Substitutions in a nanobody against triosephosphate isomerase

The target is triosephosphate isomerase from Bacillota.

Target sequence: MRKSLIAGNWKMNMTRSETSEMLKNLLSITLSNDVEKIIFPPYTSIDRAVDILKSTDIQVGAQNLSEFSEGAYTGEISAKMLVDLKVTHVIVGHSERRRIFAEDDKKINSKVKMALEEGLKVILCLGEPQEIRDKQEQNTFVKEQLQKSLENVQINFEDLIIAYEPIWAIGTGNTCDPDVAEEMCKFIRNNIEELSDKNTANKMRILYGGSVKPDNIKEIMNKENIDGALVGGASLNSEDFSKIINFEVEI

Starting nanobody, numbered sequentially along the chain: QVQLVQSGGGLVQAGGSLRLSCAASVRLSKLQTIGWYRQAPGKQRELVADITIFGRTLYADSGKGRFTISRDNAKNTVYLQMNRLKPEDTAVYYCHALLADVDGESAWGQGTQVTVSS

Backbone model:
């Protein structure tokens, strides 16, 4: 049985003082011990978050890293710097980086390799944009993303997690039906099996990276091939995030 | 709440041109993307073109090479120039903006009819 994972992607939000306040409020709430929990604050809040959370089961990750190990890359943050901060996970290939910052599969593959080499666990994001969905080519597209992002990567369920982002549904009026999300996550799992083996595929966690709220998380988590969520805006609110973490608790 | 006010559109002969405008109630820098979708009778709404905060454009195959999206940050306005129009471009065109917030909230314009006669 795969352990549930609730990850909070703060994106470009939260100062250090806001981080302290949010985490103080979150820790005042009883949280499920049966759910793996990770937050992904901006770089400037990571050290503060690690300090606050060090005696808890809440892990801290980074939203990005450089594909280079070190050197004259002004403004970049290396995997080694993140490991030194006690960061455990890194998000690679998030749709915002692909669309807004033009990261392609080759760069994403380099980031995956660098992160794994330095001992970070990777949440690899993938998903088809609207124009691919309109052509009904989503399976081919996602398969190629997966293959290229993981080219020459030894696939290990202990340090790799996949997040499916239904980009076509985000903010367009096209609601991602949990059954459609399940279909895509199952397809991803089948492709992990092809790239590795059945045991690895059965143990690989696949997260839903679309819109997640307290009122929809339970239905999402009921799907066979969805093992958790990569939560956006609701992860900035301690009450909402706690309800998402506690999706199994009686209301 | 972001409001998107569309203008332009109308009836045009095949081979003609139209320019659509969409004015946002907020600075374009608050929008991750802004652009157009269209919906022909009996069809699903489909992407036409959009543009990111940094000016990176995306075009659907149906209008690639004929349609150009651009923006004027000072006027909080985005434009779709549609050239060499075809009858199959006939649809209601909707301005759409994806907000630069963590929830992926969006806004839709009221819709503008474009009719291309043969």

All structures and binding effects here are computed estimates, and only experiments could confirm them.

The first variant is p.Arg56Asn, in the nanobody's CDR2. Arg56 rests against target Ala102 and lies near the like charge of target Arg99. The variant is predicted to bind more weakly, so the starting sequence remains the working design. It cannot be placed reliably on the target, which leaves the cause unclear, but removing a possible charge repulsion is not enough to help.

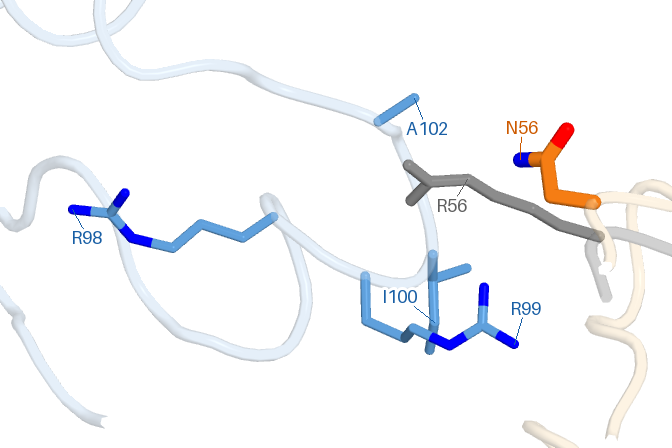
The p.Arg56Asn site beside target Arg99, Ile100 and Ala102, with the old side chain in gray, the new one in orange and target residues in blue. Each close-up shows one of several predicted models, with close polar atoms joined by dashes; the text counts only contacts that most of the models share.

In p.Phe54Leu, the CDR2 residue replaced is an aromatic one that lies against target Ile100 and Phe101. The substitution is computed to be favorable and enters the working design. Leu54 keeps the same partners, so the contacts alone do not explain the gain. A smaller, more flexible hydrophobic side chain may simply fit this nonpolar patch better.

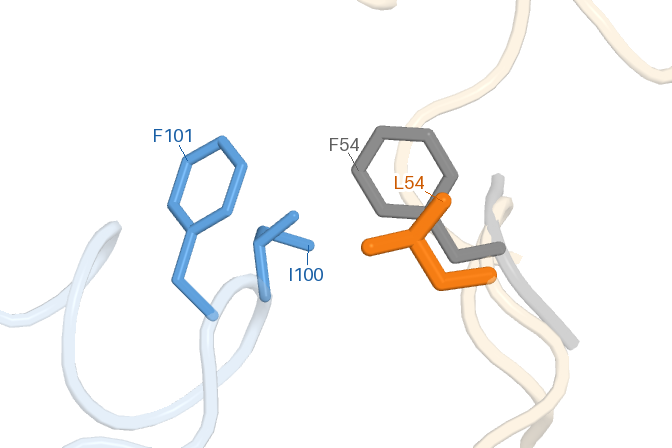
The p.Phe54Leu substitution with target Ile100 and Phe101.

At the base of CDR3, p.His96Asn replaces a histidine that hydrogen-bonds to the backbone of target Gly171. Predicted binding is about the same, and His96 stays. Asn96 only grazes Gly171, and nanobody Leu98 loses its own contact with that glycine, suggesting that these interactions contribute little overall.

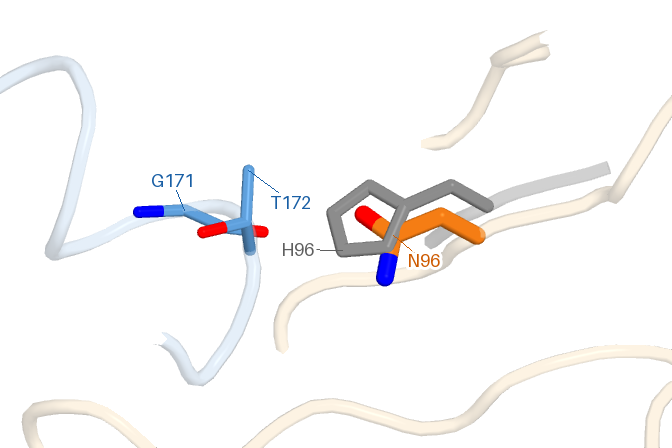
The p.His96Asn substitution with target Gly171 and Thr172.

The variant p.Arg56Ile returns to CDR2. In the working design, Arg56 hydrogen-bonds to the backbone of target Arg99, while still lying near its positive charge and touching target Ala102. The result is a predicted loss, and Arg56 is kept. No dependable bound structure emerges. Isoleucine cannot make the side-chain hydrogen bond, and its branched shape may suit the loop poorly.

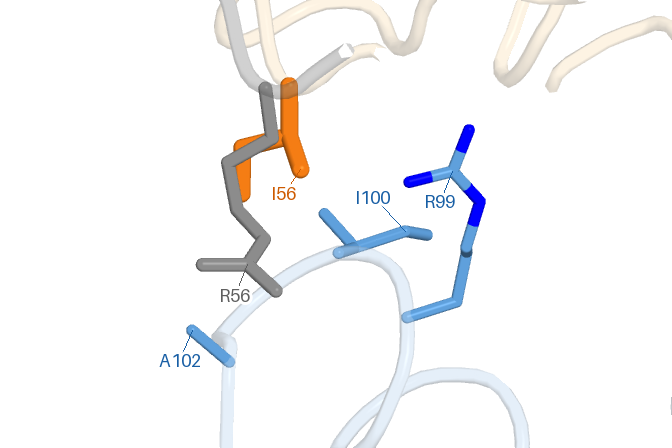
The p.Arg56Ile substitution with target Arg99, Ile100 and Ala102.

Next, p.Gln32Tyr/p.Arg56Phe introduces aromatic rings in CDR1 and CDR2. Gln32 lies against target Ile100, and Arg56 meets target Arg99 and Ala102. This variant is predicted to bind much more weakly and is set aside. Its position on the target is uncertain. Either ring could crowd this surface, and their effects cannot be separated.

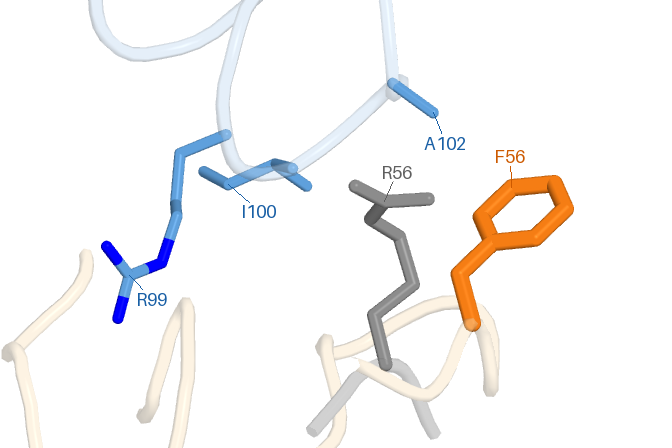
The p.Arg56Phe substitution with target Arg99, Ile100 and Ala102.

With p.Thr52Trp/p.Val102Tyr, two small side chains become large ones. Thr52 in CDR2 touches target Arg99, while Val102 in CDR3 nestles against target Lys11, Gly233 and Leu236. The pair is computed to be strongly unfavorable, and neither substitution is kept. The model finds no convincing way to seat the variant, perhaps because one or both sites lack room for a rigid ring.

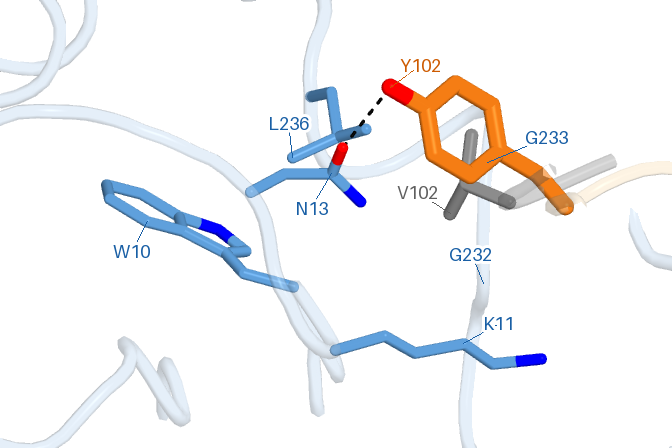
The p.Val102Tyr substitution with target Lys11, Asn13, Gly233 and Leu236.

A single substitution, p.Val102Gln, puts a longer, polar side chain where the valine meets target Lys11, Gly233 and Leu236. The computed effect is neutral, so Val102 remains. Gln102 stays against Gly233 and Leu236 but no longer touches Lys11. The site appears to tolerate polarity, although the amide finds no hydrogen-bonding partner on the target.

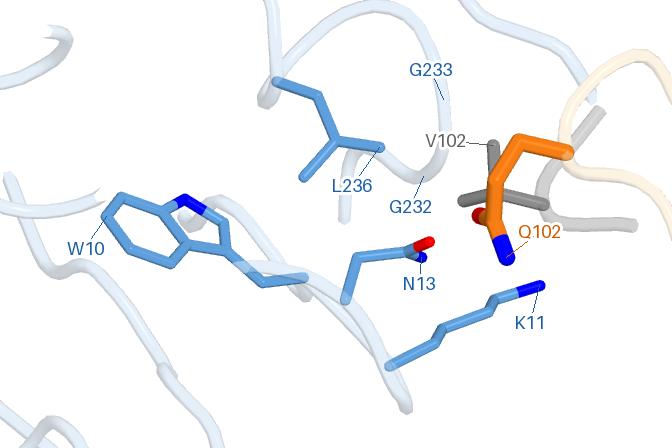
The p.Val102Gln substitution with target Lys11, Asn13, Gly233 and Leu236.

In p.Arg56Gly, the side chain that reaches target Ala102 and the Arg99 backbone is removed entirely. Predicted binding is essentially unchanged, and the working design keeps its arginine. Gly56 makes only faint contact with Arg99. The arginine's interactions are therefore probably dispensable, and their loss alone cannot explain the asparagine and isoleucine results. Glycine's backbone freedom may offer a compensation those residues lack.

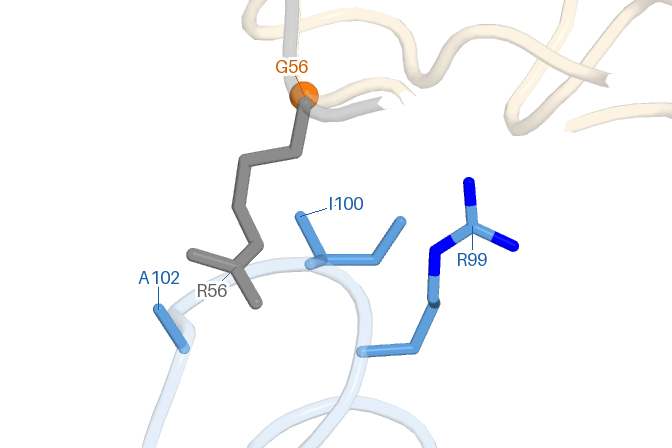
The p.Arg56Gly substitution with target Arg99, Ile100 and Ala102.

The variant p.Leu54Tyr/p.Leu58Val alters two CDR2 leucines. Leu54 covers target Ile100 and Phe101, and Leu58 lies against target Arg99 and Glu131. A large predicted loss follows, and both leucines stay. The complex is too uncertain to read new contacts from. Tyrosine may be too bulky or polar for the hydrophobic patch, valine may be too short for its site, or both.

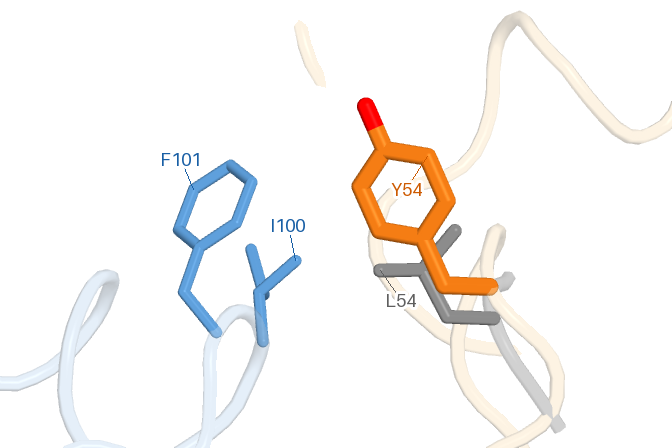
The p.Leu54Tyr substitution with target Ile100 and Phe101.

Both substitutions in p.Val102Thr/p.Gly104Arg fall in CDR3. Val102 touches target Lys11, Gly233 and Leu236, whereas Gly104 has no consistent partner. The variant is predicted to bind much more tightly and becomes the working design. Thr102 keeps the valine's contacts, adds target Gly232, and hydrogen-bonds to target Asn13 and, through the backbone, to Lys11. Arg104 forms salt bridges with target Glu96 and Glu165, hydrogen-bonds to target Ser95 and lies along target Ile170. Nanobody Asp103 also gains a salt bridge to target Lys213.

Threonine offers a hydroxyl on a valine-like shape, while arginine brings a long, positive side chain to an acidic site, where the glutamates probably outweigh repulsion from nearby Lys11. Both are plausible contributors, and neither is tested alone.

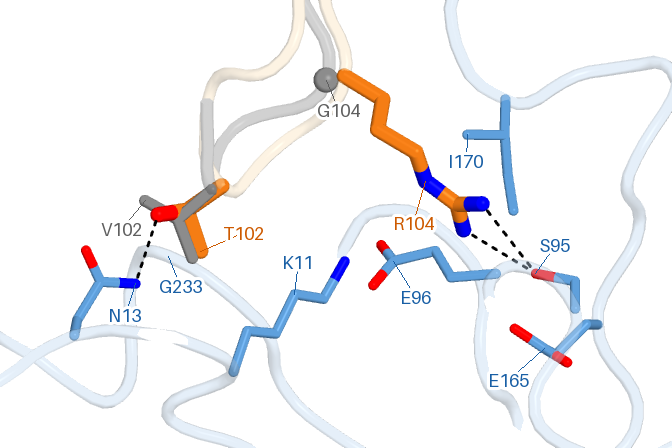
The p.Val102Thr/p.Gly104Arg substitutions with target Lys11, Asn13, Ser95, Glu96, Glu165, Ile170 and Gly233.

Next comes p.Leu54Thr/p.Leu98Phe. Leu54 sits on target Ile100 and Phe101, and Leu98 in CDR3 just brushes target Ile170 and Gly171. The combination is computed to be highly unfavorable and is dropped. Thr54 trades hydrophobic packing for a hydrogen bond to the Ile100 backbone. Phe98 presses against Ile170, while nanobody Arg104 loses its contacts with target Ser95, Glu165 and Ile170. The ring may displace the arginine, though the lost packing at position 54 could matter as much.

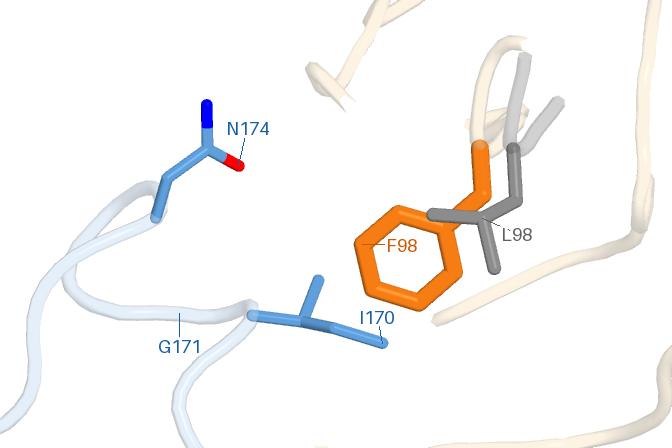
The p.Leu98Phe substitution with target Ile170, Gly171 and Asn174.

The variant p.Leu54Ala/p.Ser106Gly shortens the leucine that meets target Ile100 and Phe101 and removes a CDR3 serine hydrogen-bonded to the backbone of target Gly171. It is predicted to bind more weakly, leaving the working design as it is. Ala54 scarcely reaches Ile100, and Gly106 retains only a light touch on Gly171. Either the reduced hydrophobic cover or the missing hydrogen bond could be responsible.

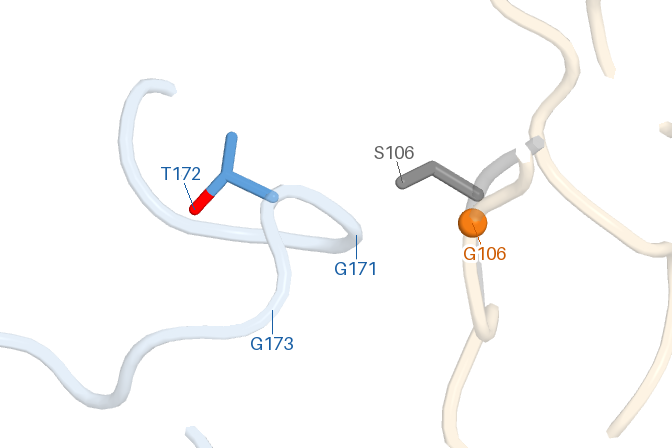
The p.Ser106Gly substitution with target Gly171, Thr172 and Gly173.

In p.Leu98Ile/p.Ser106Gly, the same serine, bonded to target Gly171, is replaced along with the leucine that skims target Ile170 and Gly171. This gives a predicted gain, and both substitutions are carried forward. Ile98 now sits firmly against Ile170, although Gly106 lacks the hydrogen bond and nanobody Asp103 loses its salt bridge to target Lys213. Isoleucine's branching may improve the fit without the bulk of a ring, but its share is not isolated. The result also points to alanine as the likelier source of the preceding loss.

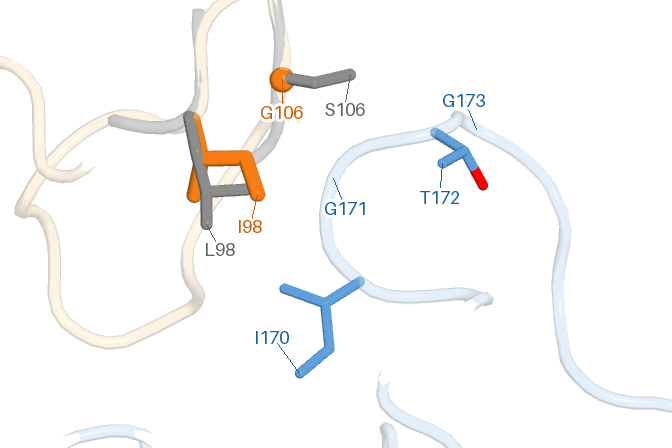
The p.Leu98Ile/p.Ser106Gly substitutions with target Ile170, Gly171, Thr172 and Gly173.

With p.Leu54Ser/p.Gly106Ala, a small polar residue replaces the leucine on target Ile100 and Phe101, and a methyl group is added where Gly106 grazes target Gly171. The predicted loss is large, and neither is adopted. No trustworthy binding arrangement is found. Poor cover of the hydrophobic patch would fit the threonine and alanine results at position 54, though Ala106 may also contribute.

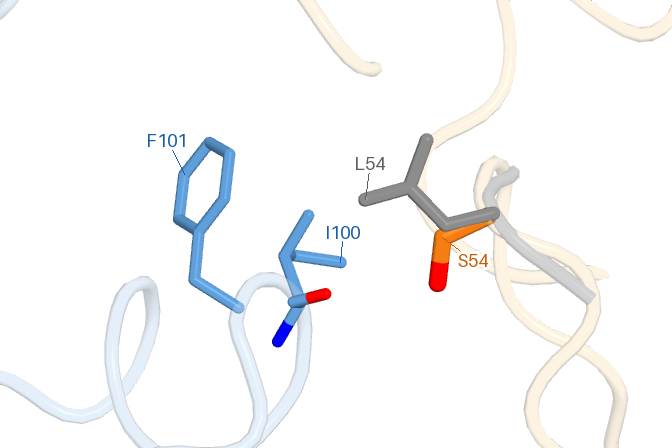
The p.Leu54Ser substitution with target Ile100 and Phe101, with the variant overlaid on the earlier design's pose.

The substitution p.Leu58Arg puts a positive charge in place of the leucine lying against target Arg99 and Glu131. The variant is predicted to bind far more weakly, so Leu58 stays. Its placement is unreliable, making any explanation tentative. Arginine might pair with Glu131, but it would also approach the like charge of Arg99 and give up a compact nonpolar contact.

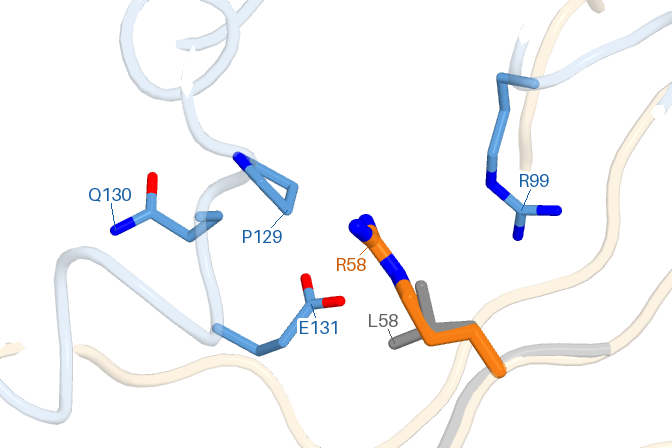
The p.Leu58Arg substitution with target Arg99, Gln130 and Glu131, with the variant overlaid on the earlier design's pose.

The best design overall carries p.Phe54Leu/p.Leu98Ile/p.Val102Thr/p.Gly104Arg/p.Ser106Gly. It is predicted to bind much more tightly than the starting nanobody, with moderate confidence in the modelled interface.

Final sequence: QVQLVQSGGGLVQAGGSLRLSCAASVRLSKLQTIGWYRQAPGKQRELVADITILGRTLYADSGKGRFTISRDNAKNTVYLQMNRLKPEDTAVYYCHAILADTDREGAWGQGTQVTVSS

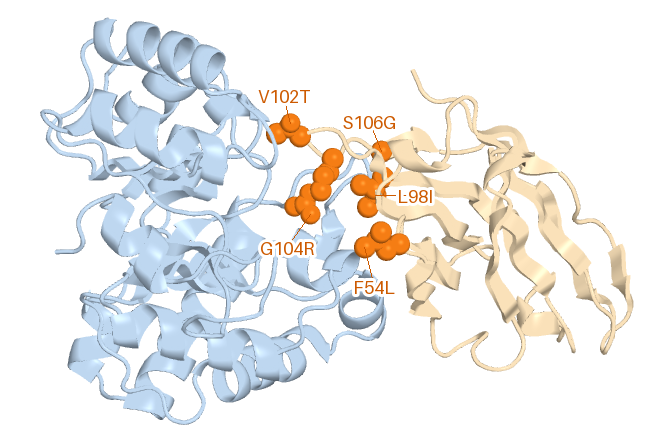
The whole final complex, with side chains that differ from the start shown as orange spheres.

The predictions favor a binder that engages two regions of this target. Around target Arg99, Ile100 and Phe101, they favor medium-sized hydrophobic side chains, with leucine at nanobody positions 54 and 58. Nanobody Asp50 and Asp61 supply salt bridges to target Arg99 and Lys135, though neither is varied. In CDR3, the favored combination is a small hydroxyl-bearing residue at 102 for target Lys11 and Asn13, arginine at 104 for target Glu96 and Glu165, and isoleucine at 98 against target Ile170, accompanied by glycine at 106. Hydrogen bonds from nanobody positions 96 and 106 to target Gly171 appear less important.

The predictions argue against asparagine or isoleucine at nanobody position 56 and arginine at 58. On the evidence of paired substitutions only, they also discourage small or polar residues at 54 and new aromatic rings at 32, 52, 54, 56, 98 or 102.